Interviewer: How does a small helical binder cover a surface that mixes greasy helices with polar loops and charged side chains? That is the problem posed by eukaryotic translation initiation factor 3 subunit K from Albugo.

The target sequence is: MFEAQCVVEFRNVDSSSRSQIQEKLLEISKSNQLYSVELVDLLEQYVTEQVENSWIDIDANFTLLRLYLIYNDRVNASHCLKILIKSLMVAPESHFVGTVSLLPASIRENEDIRAVTQAGFLLKACRFEEFWASNLDFAQEIQGFHDAIRYYIKSVVQTSHSRIRLPVLRKMLNVSEKEMQALVSAENWTCEDDLIRFPGNGENQMRPKRFHEKIECEDVFKVIYTVVK

The starting minibinder is: GSFEDEVQKILFEILNSPDDDENIETKKAQIIGLIKHLVHIIKKLKRRIPALRENGEDEDEIPKLRKLIKFLQNIIKVLVIELEMLESQ

The two are predicted to dock like this:
């Protein structure tokens, strides 16, 4: 029931399964040619195909957002919204922030884009009840939106908790009592006196973070500001 | 134009390269190098506009130069965002 979206990469789709749009994108990628108008239109058609087939191609969608930044007169708010919604459906921590960073300035004040952006940051902050209260009904038109969000919440809770009260988890997932019972049975969680216990795993343990030093980008930014304005 | 096509080709090749740990520093260096090159080109193009106005002959050229400058500025905006995303990894 709660499953993430199918992640695809048009470069890696088996040739027997590849769509016409994926085939054209692969051809353009191999020729190392980027045609402004044709690539924009083709990638927009590909966004529509992704919605229709419940796919997400992160790299293709980032390419379209980059082209919108280059060709500001071609920005399409509807496609940007679909890309943003789908970025939440795949694991907001890995691709959502990058998607927000690439959004053209002209559409950042769009009401639906602002709503999805705010909701995505609520998810990142683990403010799940506020996420559901933000009422993103328009996003439900993309099939599987709520299930993908519930999959994310479930994985976060299992990683951060060894146990949780059933009424609390039910509110976090925004599900009925019937759906909650089905989930407990499907996951083989133990539930006694409204207390759910998750199996222990290594993800519940603190791990040392590898240290990386910042280098030399500050001077580039200074030069950019003098030229860009 | 053919110059714009060349810049787009280089951008595409850089941004579609693998994102493994060993390639991240190479990718940053390529992005920084391209930004510096484009900044240099933009400065040269901006200097041509006053020269064309003084001559008064190639007034059709000024809008074309401004459009090219804007295109290159937009490429730099993309490159800056990508560099920031790589720095956060």
């Amino acid at each position: 029931m709660f499953e993430a979206q199918c992640v695809v990469e048009f470069r890696n789709v088996d040739s027997s399964s590849r769509s016409q749009i994926q085939e054209k994108l692969l051809e353009i990628s191999k020729s190392n040619q980027l045609y402004s108008v044709e690539l924009v239109d083709l990638l927009e058609q590909y966004v529509t195909e992704q919605v229709e087939n419940s796919w997400i191609d992160i790299d293709a969608n980032f390419t379209l957002l980059r082209l919108y930044l280059i060709y500001n007169d071609r920005v399409n708010a509807s496609h940007c919204l679909k890309i943003l919604i789908k970025s939440l459906m795949v694991a907001p921590e890995s691709h959502f922030v990058g998607t927000v960073s690439l959004l053209p300035a002209s559409i950042r004040e769009n009401e639906d884009i602002r709503a999805v952006t705010q909701a995505g940051f609520l998810l990142k902050a683990c403010r799940f009840e506020e996420f559901w209260a933000s009422n993103l009904d328009f996003a439900q038109e993309i099939q599987g939106f709520h299930d993908a969000i519930r999959y994310y919440i479930k994985s976060v809770v299992q990683t951060s908790h060894s146990r949780i009260r059933l009424p609390v988890l039910r509110k976090m997932l925004n599900v009925s009592e019937k759906e909650m019972q089905a989930l407990v049975s499907a996951e083989n969680w133990t539930c006694e006196d409204d207390l759910i216990r998750f199996p222990g795993n290594g993800e519940n343990q603190m791990r040392p973070k590898r240290f990386h030093e910042k280098i030399e980008c500050e001077d580039v930014f200074k030069v950019i500001y003098t030229v860009v304005k | 134009g053919s110059f714009e096509d060349e810049v787009q080709k280089i951008l595409f090749e850089i941004l579609n390269s693998p994102d493994d740990d060993e390639n991240i520093e190479t990718k940053k260096a390529q992005i920084i190098g391209l930004i510096k090159h484009l900044v240099h080109i933009i400065k040269k193009l901006k200097r041509r506009i006053p020269a064309l106005r003084e001559n008064g002959e190639d007034e059709d050229e000024i809008p074309k130069l401004r459009k090219l400058i804007k295109f290159l500025q937009n490429i730099i905006k993309v490159l800056v965002i990508e560099l920031e995303m790589l720095e956060s990894q």

Designer: It has to match oily patches while leaving polar groups with partners. All structures and binding changes here are computed predictions, not observations.

Interviewer: The first round makes binder replacements E13Y and E25L. What happens?

Designer: E13 hydrogen-bonds to target N32, and E25 grazes target I215. Predicted affinity is essentially unchanged, so the start remains the baseline. Neither new residue keeps a steady contact, suggesting that hydrogen bond is dispensable.

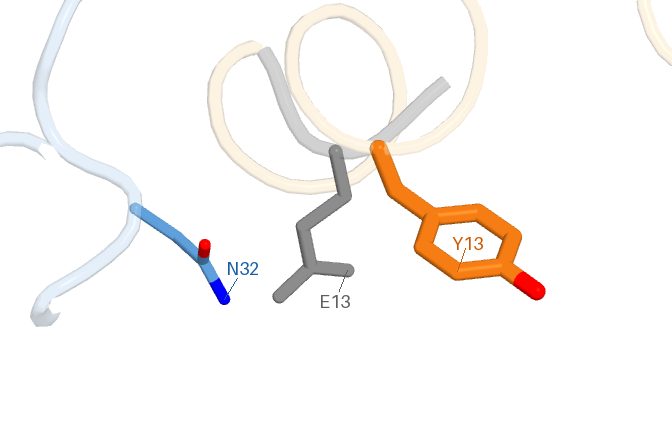
E13Y near target N32, with the old side chain gray, the new one orange and target residues blue. Only one of the repeated predictions is pictured each time, with dashes for its possible hydrogen bonds; a bond that most other predictions lack is treated as absent in the text.

Interviewer: What about L11P with M85H?

Designer: L11, in the first helix, brushes target I70; M85, in the third, rests on target G98. The pair is predicted to bind worse and is dropped. H85 still meets G98, but P11 has no steady contact, and binder Q8 loses its hydrogen bond to target Y71. Proline may disturb the helix, though either replacement could be responsible.

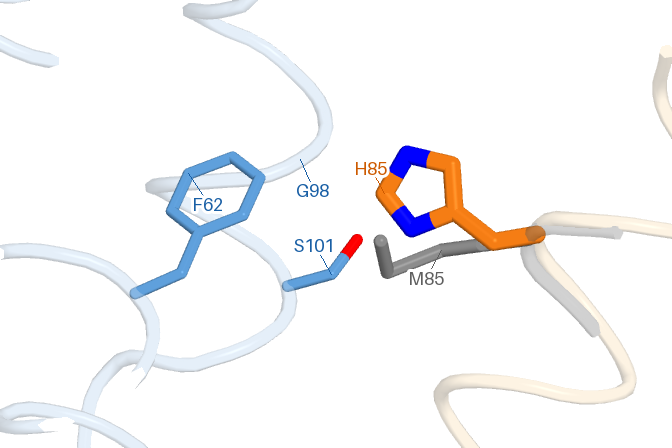
M85H with target F62, G98 and S101.

Interviewer: And K9R?

Designer: K9 just reaches target N32. Predicted binding holds level, and the baseline stays. Arginine keeps the charge and the same glancing contact.

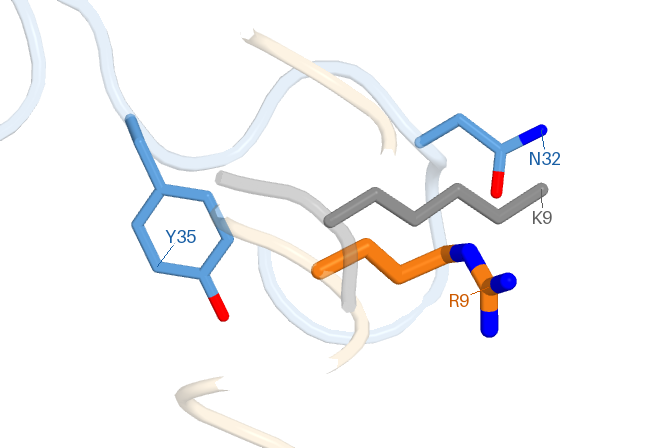
K9R with target N32 and Y35.

Interviewer: Suppose K9L comes with E82L?

Designer: Besides K9's light touch, this replaces E82, which forms a salt bridge with target R66. The predicted loss is large, and the pair is discarded. No reliable pose emerges, so blaming the missing bridge is only an inference.

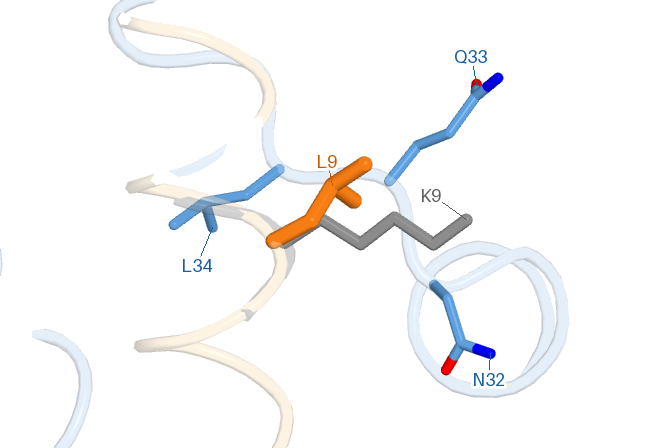
K9L overlaid on the earlier pose, with target N32, Q33 and L34.

Interviewer: How do K70R and Q73S fare?

Designer: On the third helix, K70 skims target N72, and Q73 skims target V227 and V228. The variant ties in silico and is not kept. R70 remains marginal and S73 has no steady contact, so little seems at stake.

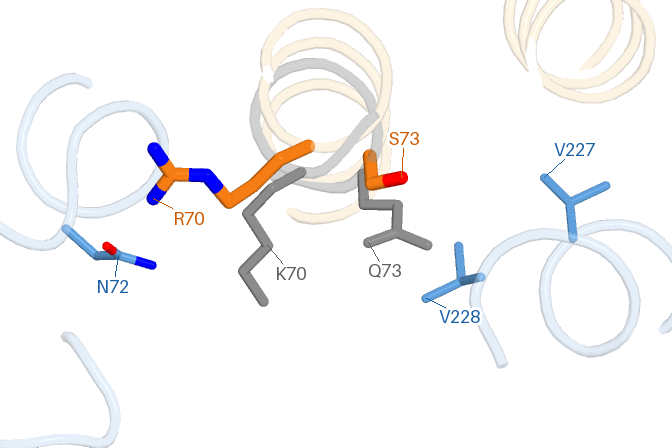
Q73S and K70R with target N72, V227 and V228.

Interviewer: What of K43R and I75V?

Designer: K43, in the second helix, lies against target V227, and I75 against target I70. Predicted affinity increases, making this the baseline. Both contacts survive, and R43 adds a hydrogen bond to target T226. Arginine's longer reach may help, but its effect cannot be separated from valine's.

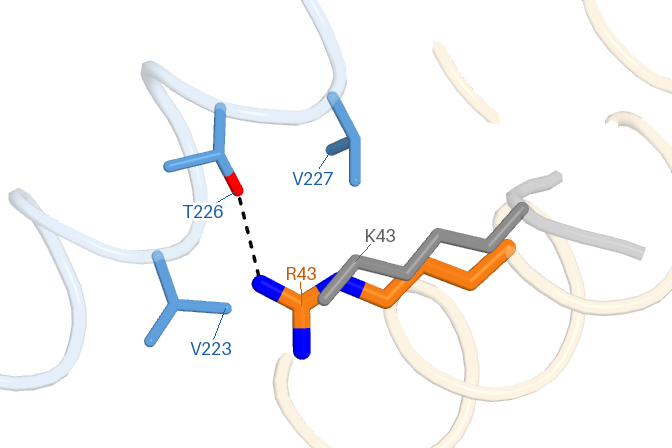
K43R with target V223, T226 and V227.

Interviewer: What does N16D do?

Designer: N16 sits loosely by target R11, L34 and Y35. There is no appreciable predicted change, so asparagine stays. D16 does form a salt bridge with R11, but the cost of shedding water may cancel the attraction.

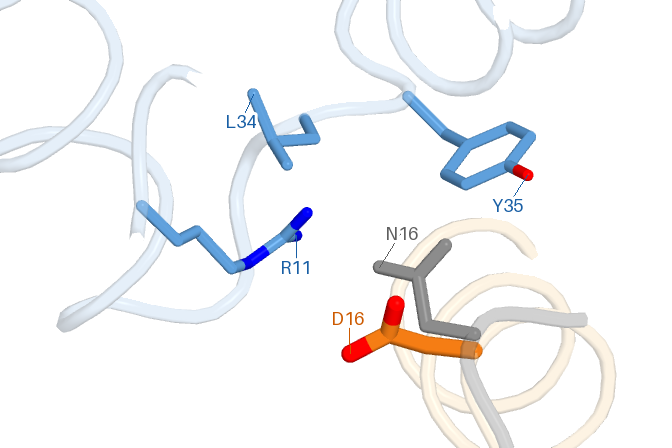
N16D with target R11, L34 and Y35.

Interviewer: And L15D together with E82R?

Designer: L15 leans on target Y35 and R66, the arginine that E82 pairs with. Predicted affinity decreases sharply, and neither is retained. D15 hydrogen-bonds to Y35 and bridges to R66, but R82 brings a positive charge beside that same arginine. Repulsion and the loss of leucine's greasy surface could both contribute.

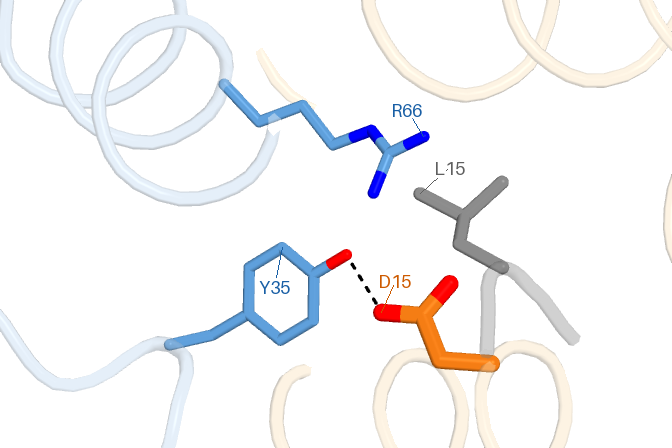
L15D with target Y35 and R66.

Interviewer: How about A29R?

Designer: A29, in the second helix, hardly reaches target I215. The replacement outperforms in silico and joins the baseline. R29 has no steady target contact; elsewhere, binder N16 gains a hydrogen bond to target Y35 while L15 leaves that ring. The contacts offer no clear explanation.

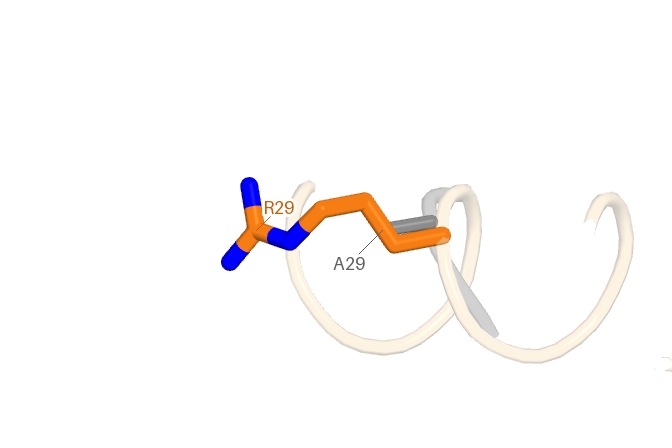
A29R, with no target residue close enough to draw.

Interviewer: What happens with F12Y and L15D?

Designer: F12 nestles against target S29, N32, L34 and Y35, and L15 against target R66. The combination is computed to be strongly unfavorable and is set aside. Y12 retains only S29 and N32. D15 again bonds to Y35 and R66, while binder Q8 and N16 lose hydrogen bonds to target Y71 and Y35, respectively. Aspartate at 15 is suspect, though never tested alone.

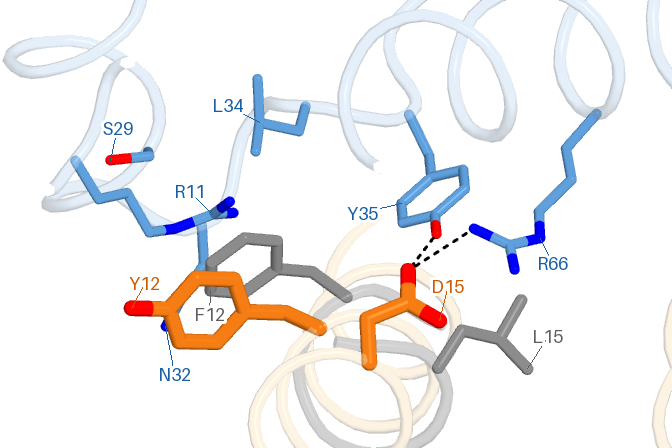
F12Y and L15D with target R11, S29, N32, L34, Y35 and R66.

Interviewer: And L83F with M85E?

Designer: L83 touches target C217, while M85 covers target G98, S101 and L102. This variant is predicted to bind far worse, so the baseline stands. F83 adds contact with target F221, but E85 only grazes G98. A carboxylate probably suits that uncharged patch poorly, although phenylalanine's bulk may also matter.

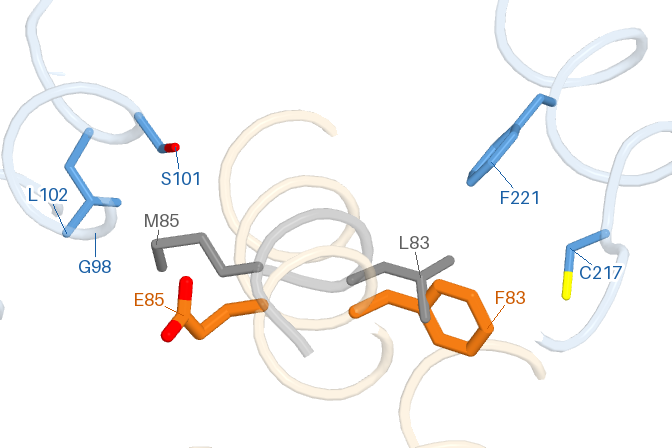
L83F and M85E with target G98, S101, L102, C217 and F221.

Interviewer: What does L11Q do alone?

Designer: In this baseline, L11 rests on target Y35. The result is a predicted loss, and leucine stays. Q11 merely brushes target I70, and binder F12 and N16 lose contacts too. Leucine's nonpolar bulk seems to help seat the first helix, which also fits the proline result.

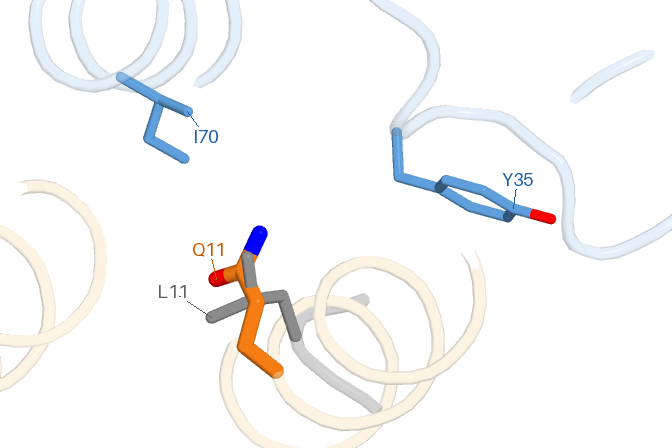
L11Q with target Y35 and I70.

Interviewer: How about R43E and E82F?

Designer: R43 hydrogen-bonds to target T226, and E82 pairs with target R66. The variant underperforms badly in silico and is dropped. The pose shifts, leaving E43 near the like-charged target E38 and F82 without steady contact. Losing either polar anchor could explain it.

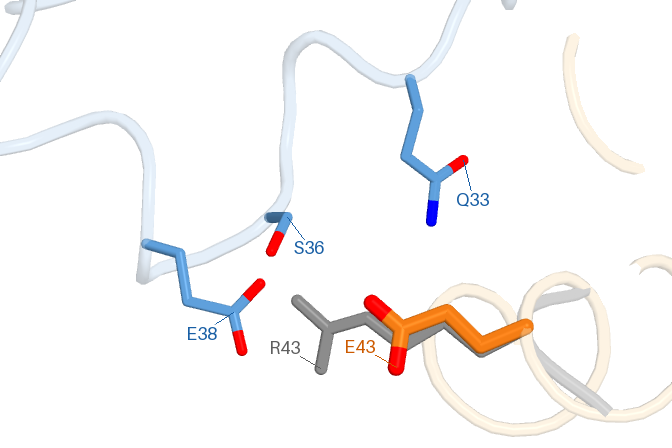
R43E with target Q33, S36 and E38, the old binder overlaid on the new pose.

Interviewer: What about Q8M?

Designer: Q8 lies against target Y35 and hydrogen-bonds to its backbone and to target Y71. Predicted affinity is about the same, so glutamine remains. M8 fits against target Y35, I70 and Y71, and this nonpolar contact apparently makes up for the hydrogen bonds.

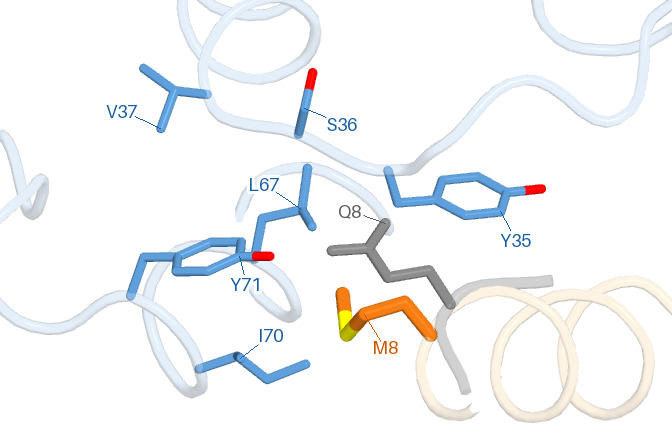
Q8M with target Y35, S36, V37, L67, I70 and Y71.

Interviewer: And Q8K?

Designer: It replaces the same glutamine between the target's two tyrosines. Predicted affinity decreases steeply, and the baseline is unchanged. K8 touches target I70 and Y71 but loses Y35, and the pose moves, bringing binder K77 near the like-charged target R108. Since methionine is tolerated, lysine's charge is the likelier problem than the missing hydrogen bonds.

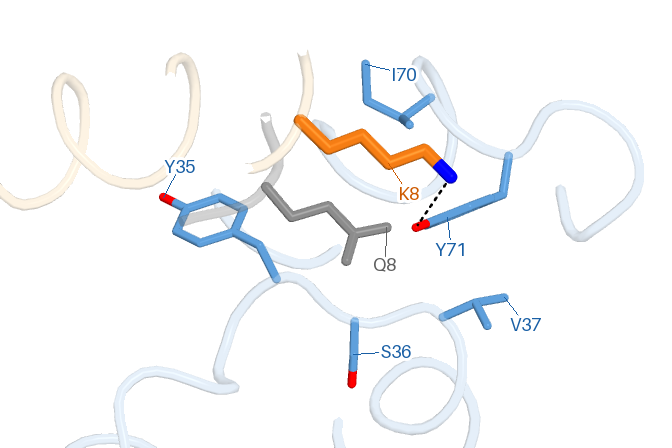
Q8K with target Y35, S36, V37, I70 and Y71.

Interviewer: What happens with F12Q and I76V?

Designer: F12 sits against target S29, N32, L34 and Y35, and I76 against target I224 and V228. The pair brings a predicted gain and becomes the baseline. Q12 hydrogen-bonds to the target backbone at S29, Q33 and L34, and to the S29 and N32 side chains, while still touching Y35. V76 keeps only I224. An amide can both donate and accept hydrogen bonds, which plausibly suits this loop better than a ring, though valine may share the credit.

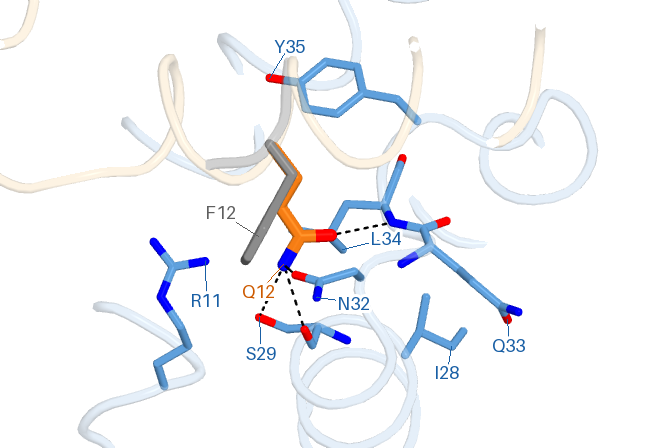
F12Q with target R11, I28, S29, N32, Q33, L34 and Y35.

Interviewer: Which design is best overall?

Designer: This one, carrying F12Q, A29R, K43R, I75V and I76V. It is predicted to bind far better than the start, with a confidently modelled interface.

Its sequence is: GSFEDEVQKILQEILNSPDDDENIETKKRQIIGLIKHLVHIIRKLKRRIPALRENGEDEDEIPKLRKLIKFLQNVVKVLVIELEMLESQ

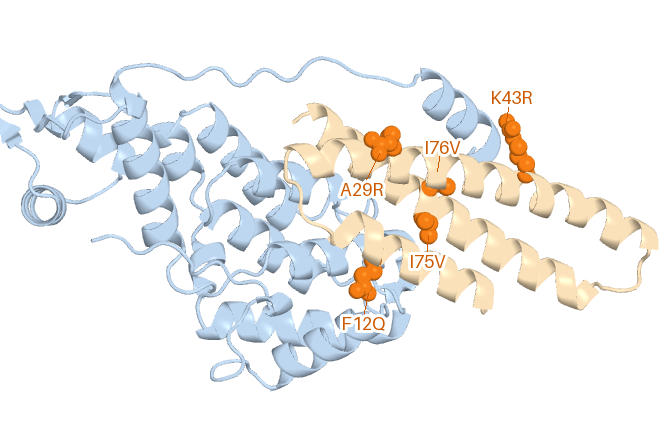
The final complex, with the target pale blue, the binder pale orange and side chains that differ from the start as orange spheres.

Interviewer: So what does this target want from a binder?

Designer: The predictions favor a nonpolar core with well-placed polar partners. Binder I35, V39, V76 and V80 cover the target helix from V220 to V227; F71, V75 and V78 gather around target I70; and I81 and M85 meet the patch around target S101. Most of these positions are never varied, so their importance is inferred from contacts.

Around target Y35, the predictions favor leucine at binder position 11, a neutral glutamine or methionine at 8, and glutamine at 12 for the loop backbone. Target R66 appears best served by binder E82 and L15, and target T226 by binder R43, although those replacements all come in pairs.

They argue against lysine at binder position 8 and glutamine at 11 and, less certainly, against proline at 11, acids at 15, 43 or 85, and giving up the acid at 82. A new salt bridge alone is no guarantee of a predicted gain.